Side-chain replacements in a minibinder against a Streptomyces DUF6973 protein

The target was a DUF6973 domain-containing protein from Streptomyces, possibly represented here by a single domain. Its binding site was a largely helical surface with hydrophobic patches and neighbouring charged residues. All structures and outcomes below are predictions from a structural model, plausible but not verified by experiment.

Target sequence: MWHEAVACAKYFYVCLDVAADSVWAAKQAKKTYSNSNKQNAYRHRIWQAIMTWHFGSKIAKAFGDAHEKKHKKSKKKSQREDSRVDFINNKVGRSIGSKITAWTMWGAKDAACKRCKKALKNGKLAMRR

Starting binder, 72 residues: MSLTPEQERKLRKARASRKVMAEEDAGHRKKREVYDDPGLSFDEKAETAAEIADASVRRQGELEQEYEREEQ

Folding the sequences together gives this model.
Amino acid sequence: MWHEAVACAKYFYVCLDVAADSVWAAKQAKKTYSNSNKQNAYRHRIWQAIMTWHFGSKIAKAFGDAHEKKHKKSKKKSQREDSRVDFINNKVGRSIGSKITAWTMWGAKDAACKRCKKALKNGKLAMRR
Amino acid sequence: MSLTPEQERKLRKARASRKVMAEEDAGHRKKREVYDDPGLSFDEKAETAAEIADASVRRQGELEQEYEREEQ
Repeated sequence: MWHEAVACAKYFYVCLDVAADSVWAAKQAKKTYSNSNKQNAYRHRIWQAIMTWHFGSKIAKAFGDAHEKKHKKSKKKSQREDSRVDFINNKVGRSIGSKITAWTMWGAKDAACKRCKKALKNGKLAMRR
Repeated sequence: MSLTPEQERKLRKARASRKVMAEEDAGHRKKREVYDDPGLSFDEKAETAAEIADASVRRQGELEQEYEREEQ
């Protein structure tokens, strides 16, 4: 369940879209990469790119930060490191998403996937050490 | 209809664009039906909408590739 259950009661379809975009991003990353570090980096980037295209950077950042908040306070160092890397990848994703000019949701998702894959190839994605 | 080569190219592009837009519209209709289905949980709605999106992106990409091949 999302940390923002009260906000979701107010913005029901927005929260459904956010959840659907998150599920979509996870599936796309799993289909695109077998390496778990690349999967995680790619997933966060395409999710945040779509969120930014869909709702703007302010809303995308709010949901991204809330999502990562759970892991930032983990007792395990590896989970705290994952959270820090995830914040970096979320920021890159928002930057990419702000430049997508597609007119349709499906076109935007195609652009997000292609551009985030190119960014990973060029070493611009943060990954766990 | 006796059209110039340029007019024919524009018509072929317009037809291809309509096919892509029809896939987009179909995806939105399917998504809305899922969101409004009282028999589905929040998580089930999110999962199904993600599947619809994935299929739609693939289908729209296939239509784009078909158009590009026909223009070669």

The binder initially engaged the site through two helices. Helix 1 reached target Y13, L16 and D17 as well as T104 to W106, while helix 2 ran across target L16, A19, V23 and K27 towards W106. Each variant was made from the best design so far, called the parent sequence, and compared with it. All replacements were in the binder.

Predicted binding affinity following V57→K turned out lower. V57, in helix 2, had rested against target W106, and the lysine variant could not be placed reliably on the target. A charged side chain probably suited this hydrophobic contact poorly, particularly with target K109 nearby.

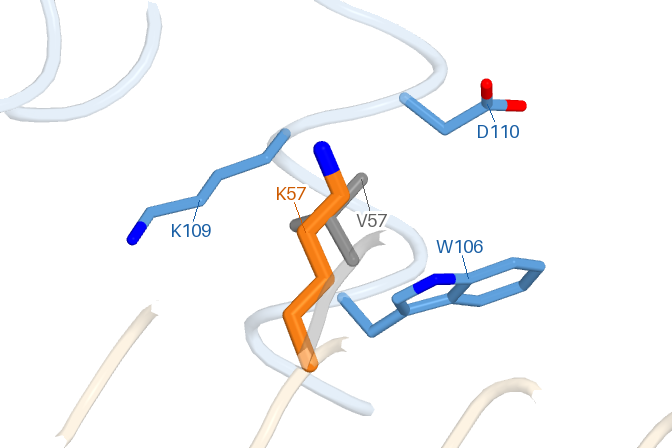
V57→K beside target W106, K109 and D110, with the old side chain in gray, the new one in orange and target residues in blue. These views use one predicted model apiece and draw its polar contacts as dashes; the description keeps to bonds found in a majority of the models.

The variant with E47→D and R58→I was expected to bind more weakly than the parent sequence. In helix 2, E47 had formed a salt bridge with target K27, while R58 had no stable contact. No dependable binding mode emerged. Aspartate keeps the charge but may have been too short for the bridge, although the two replacements were not separated here.

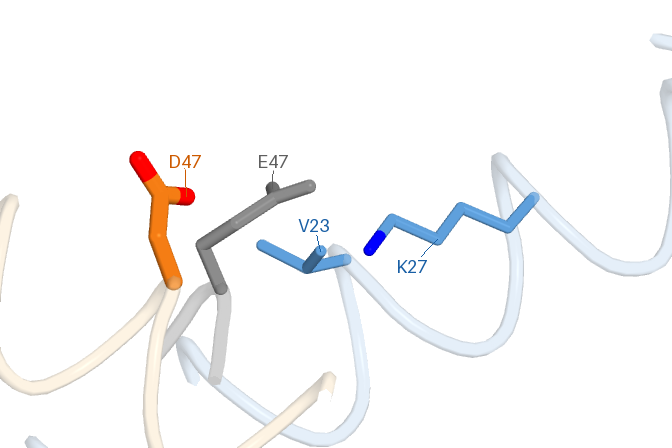
E47→D near target V23 and K27.

In the model, K31→P seemed to hurt binding. Binder K31 had paired with target D17 in a salt bridge, and the variant's position on the target was uncertain. Proline removes the positive charge and a backbone hydrogen-bond donor, so it could have both broken the pairing and distorted helix 1.

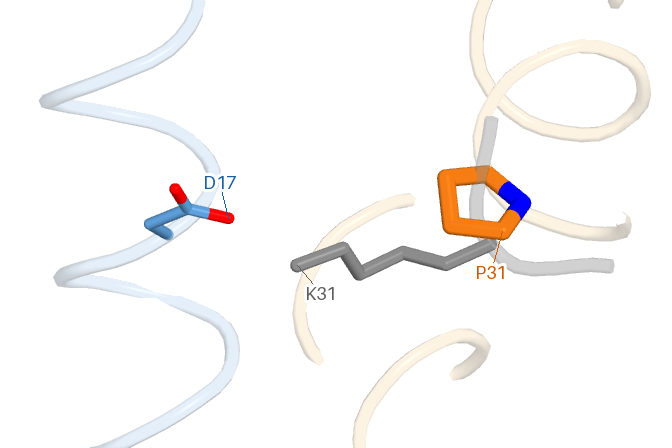
K31→P near target D17, with the variant laid onto the earlier design's pose.

The binder with K45→D and E51→A was predicted to underperform the parent sequence. In helix 2, K45 had lain against target L16, and E51 had formed a salt bridge with target K27. The complex was not reliably modelled. Either a short acid beside the leucine or the loss of a partner for the lysine could have been responsible.

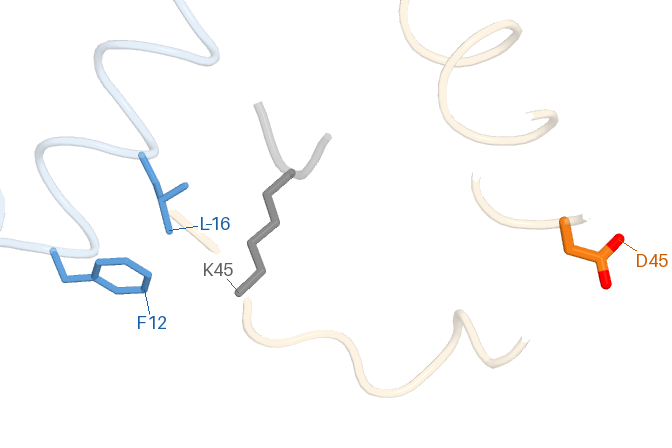
K45→D near target F12 and L16, with the variant laid onto the earlier design's pose.

On the next prediction, E64→Q made binding much stronger. E64, late in helix 2, had placed its negative charge close to target D110. The neutral glutamine instead nestled against target W103, T104 and W106 and hydrogen-bonded to T104. Binder K13 also gained contact with W103, and binder Q65 with W106. Removing the repulsion probably let this region settle against the tryptophans, and the variant became the parent sequence.

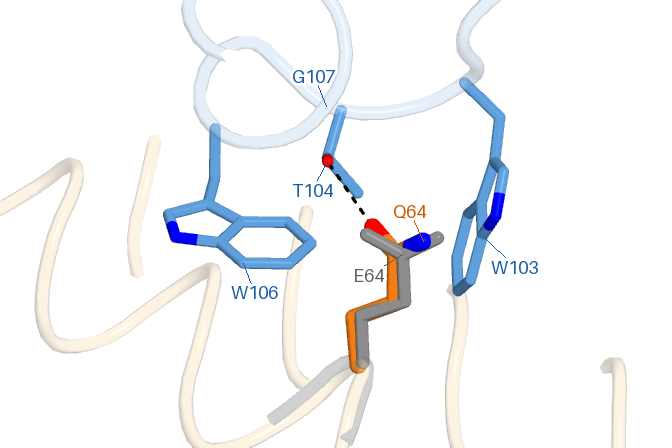
E64→Q among target W103, T104, W106 and G107, with the old binder laid onto the new pose.

With E8→Q and S17→Q made together in helix 1, modelled binding was better. Position 8 had no lasting target contact before or after. Binder S17 had only grazed target W103, whereas the longer Q17 lay against it, a plausible but not isolated source of the gain. Elsewhere, binder Y35 moved from target Y13 to F12, and binder A49 met target L16. Hydrogen bonds from binder Y35 to target D17 and binder D36 to target Y13 were lost. Both replacements were carried forward.

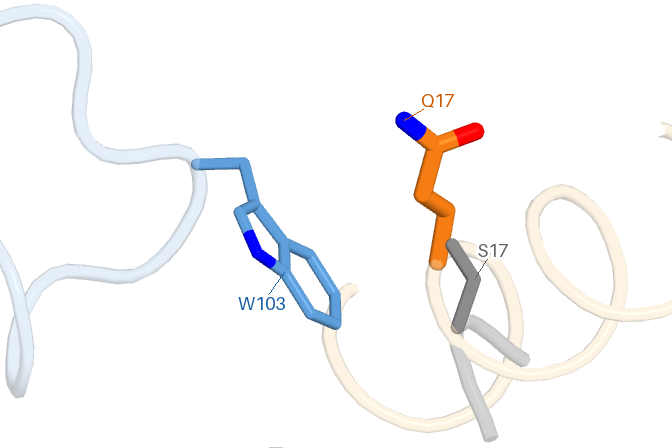
S17→Q beside target W103.

Computed affinity following K45→P turned out much lower. By this stage K45 only brushed target L16, yet the variant had no well-defined placement. With so little contact to lose, the likelier cause was that proline disturbed helix 2 between the interface residues F42 and A46.

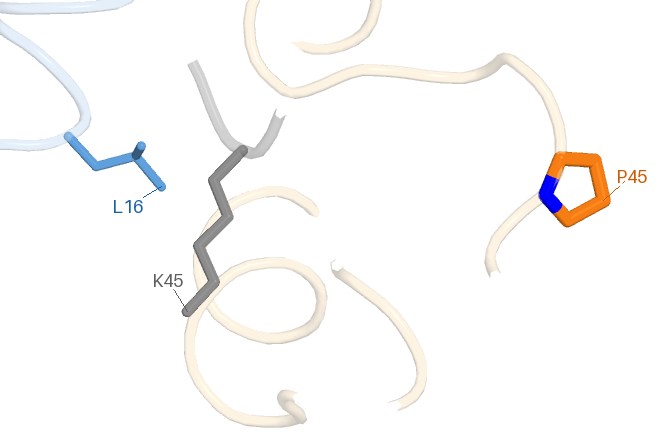
K45→P near target L16, with the variant laid onto the earlier design's pose.

The variant with K31→D and V57→I was expected to bind far more weakly than the parent sequence. Binder K31 had bridged to target D17, and V57 had fitted against target M105, W106 and K109. The model found no convincing arrangement for the variant. Aspartate would set like charges together at D17, and the larger isoleucine might have crowded its site, but their contributions could not be distinguished.

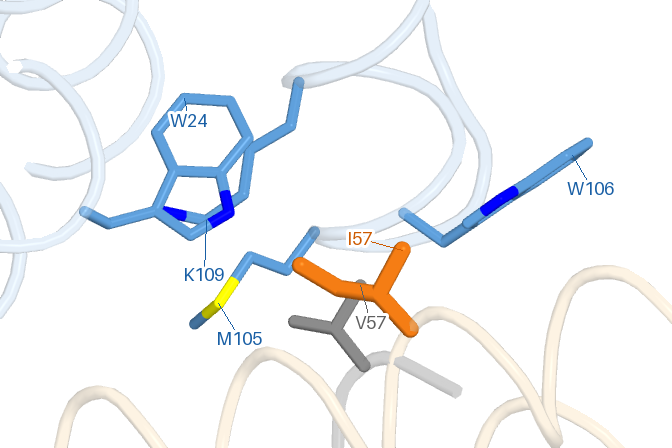
V57→I among target W24, M105, W106 and K109.

In the model, A50→Q with Q64→A seemed to hurt binding severely. A50, in helix 2, had sat against target A20 and V23, and Q64 had held the W103 to W106 region. The variant's binding mode was unresolved. Glutamine may have been too large for the close approach at position 50, while alanine at 64 could not hydrogen-bond to target T104 through its side chain.

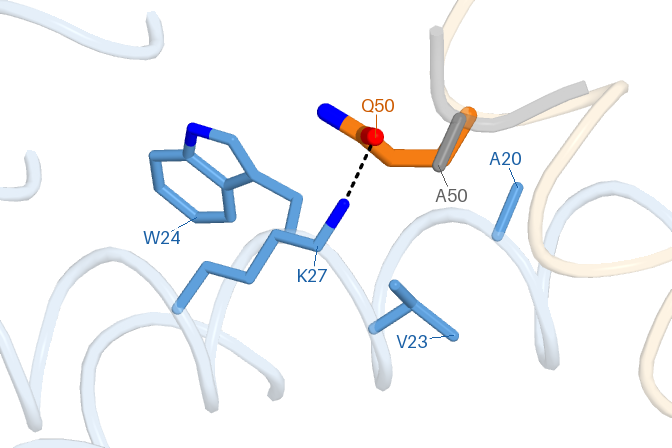
A50→Q among target A20, V23, W24 and K27.

The binder with E47→R and Q64→I was predicted to fall far short of the parent sequence. It could not be positioned with any certainty. Arginine put a positive charge where E47 had paired with target K27, and isoleucine lacked the amide with which Q64 had bonded to target T104. Either change might account for the loss.

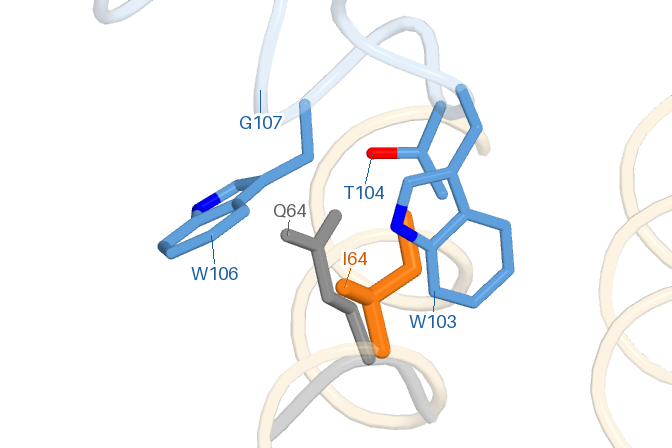
Q64→I near target W103, T104, W106 and G107, with the variant laid onto the earlier design's pose.

On the next prediction, E47→K with V57→A made binding much weaker. K47 lost the salt bridge to target K27 and merely skimmed V23. A57 still touched target M105 and W106 but no longer reached K109. Binder Y35 returned from target F12 to Y13 and hydrogen-bonded to D17, while binder A49 left target L16. Charge reversal and the smaller hydrophobic contact may both have contributed.

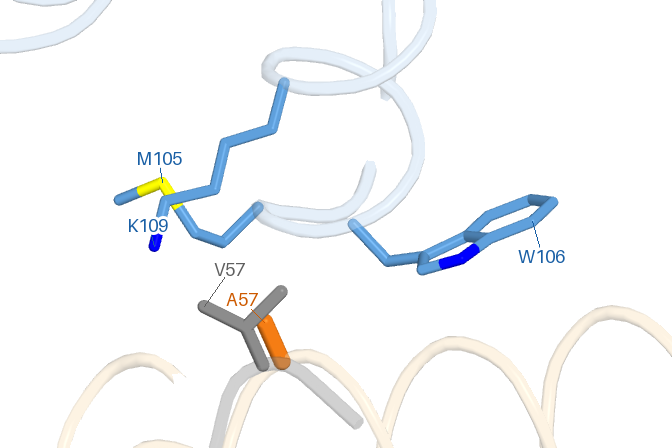
V57→A beside target M105, W106 and K109.

With Q17→L and K45→R made together, modelled binding was poorer. Binder L17 lay against target W103 as glutamine had, and R45 made fuller contact with target L16 than lysine had. Binder Y35 again traded target F12 for Y13 and D17, and binder A49 lost L16. The contacts at the replaced positions did not explain the decline.

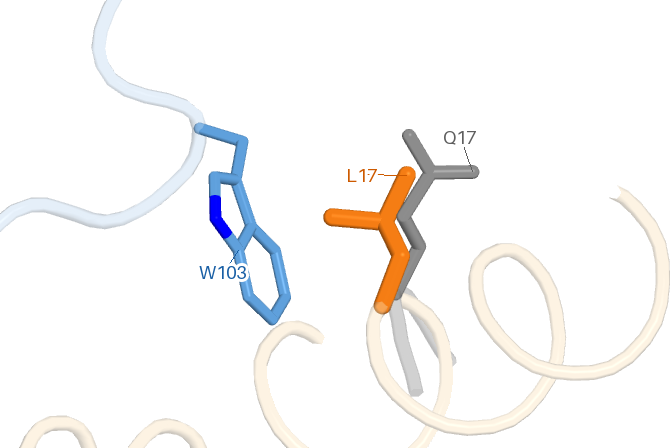
Q17→L beside target W103.

Predicted affinity following A46→H and Q64→R turned out much lower. A46, in helix 2, had faced target A19, and Q64 had fitted against target W103, T104 and W106. No reliable complex was obtained. Histidine may have overfilled the space between two alanines, and the long, charged arginine may have been unable to reproduce the fit of glutamine.

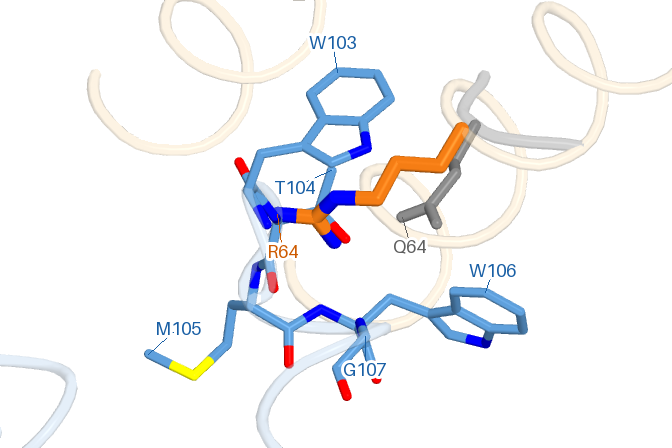
Q64→R near target W103 to G107, with the variant laid onto the earlier design's pose.

The variant with A46→Y and Q65→V was expected to bind far more weakly than the parent sequence. A46 had contacted target A19 and Q65 target W106, and the variant's placement remained uncertain. As with histidine, a ring at position 46 suggested crowding. Both rings came with a second replacement, however, and here the short, branched valine could also have weakened the W106 contact.

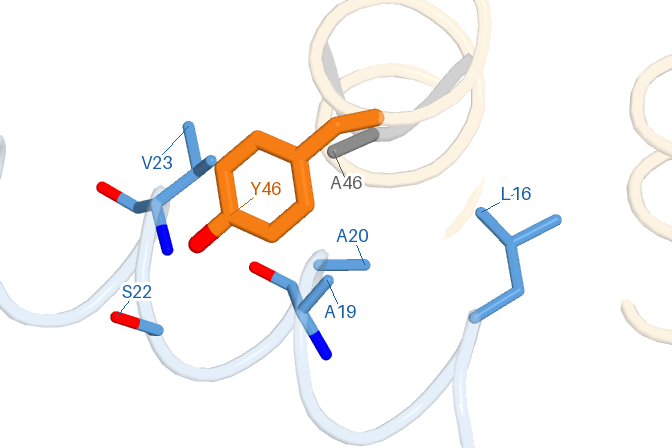
A46→Y near target L16, A19, A20, S22 and V23, with the variant laid onto the earlier design's pose.

In the model, E47→D alone seemed to hurt binding. D47 lost the salt bridge to target K27 and only lightly touched V23. Binder Y35 and D36 resumed their original contacts around target Y13 and D17, while the Y35 contact with F12 and the A49 contact with L16 disappeared. Since the charge was unchanged, the result suggested that this position also needed the reach of glutamate.

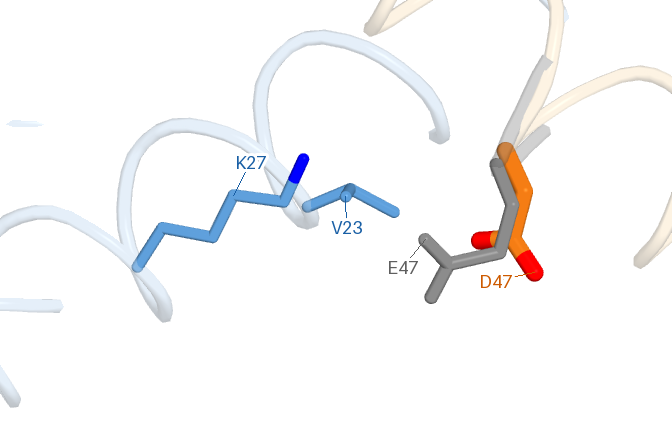
E47→D near target V23 and K27.

The binder with K13→F and Y35→M, both in helix 1, was predicted to outbind the parent sequence. Binder F13 lay against target W103 as lysine had, but offered an aromatic surface to the tryptophan. M35 kept the contact with target L16 and gave up F12. Better hydrophobic matching at either position could explain the gain, and both replacements entered the parent sequence.

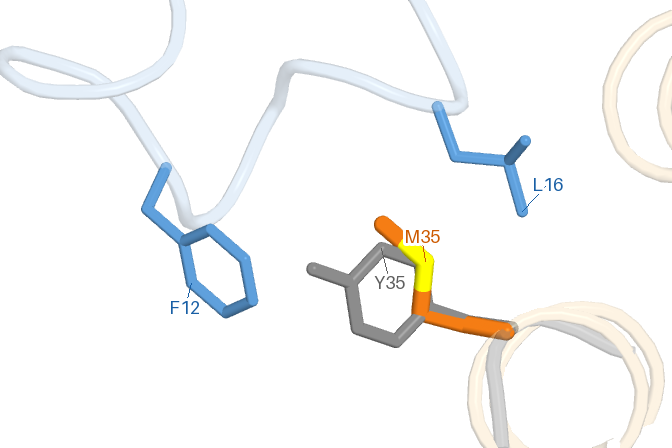
Y35→M near target F12 and L16.

On the next prediction, M21→R with E23→V made binding about the same. Neither helix 1 position held a persistent contact with the target before or after, which probably explained why the changes in charge mattered so little. The parent sequence was retained.

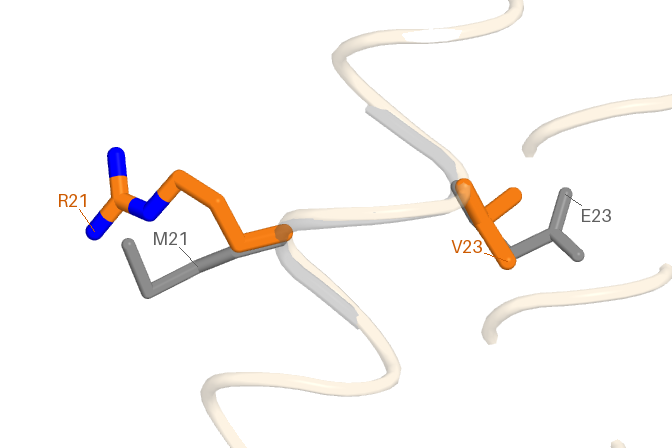
M21→R and E23→V, with no target residue close enough to be drawn.

The best design therefore carried E8→Q, K13→F, S17→Q, Y35→M and E64→Q. It was predicted to bind much more strongly than the starting binder, and its interface was modelled with confidence.

Final binder: MSLTPEQQRKLRFARAQRKVMAEEDAGHRKKREVMDDPGLSFDEKAETAAEIADASVRRQGELQQEYEREEQ

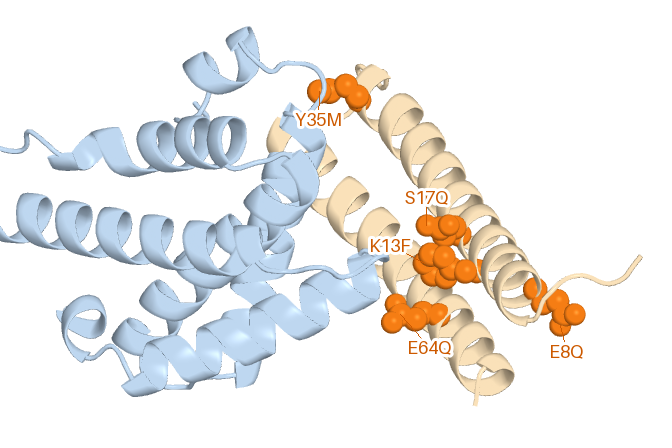
The whole final complex, with the target in pale blue, the binder in pale orange and the side chains that differ from the start as orange spheres.

Taken together, the predictions favored a binder that enclosed the target's W103 to W106 region. The clearest preference was for neutral, hydrogen-bonding glutamine at binder position 64, rather than an acid near target D110. Alanine, isoleucine and arginine there all fared badly, though each accompanied another replacement. Binder F13, A16, Q17, V20 and Y67 surrounded target W103 with aromatic, aliphatic and uncharged polar side chains. Binder V57 supplied a compact hydrophobic contact with target M105, W106 and K109, supported by Q65 against W106 and a hydrogen bond from Q60 to the M105 backbone.

Along the target's helical surface, the predictions favored hydrophobic binder residues M35, F42 and A49 around target L16, and small alanines at 46 and 50 facing target A19, A20 and V23. They also favored complementary charges of sufficient length, with binder K31 opposite target D17 and binder E47 opposite target K27. They argued against proline at helical positions 31 and 45, lysine at 57 and aspartate at 47 and, less directly, against reversing either salt bridge or adding bulk at 46 and 50.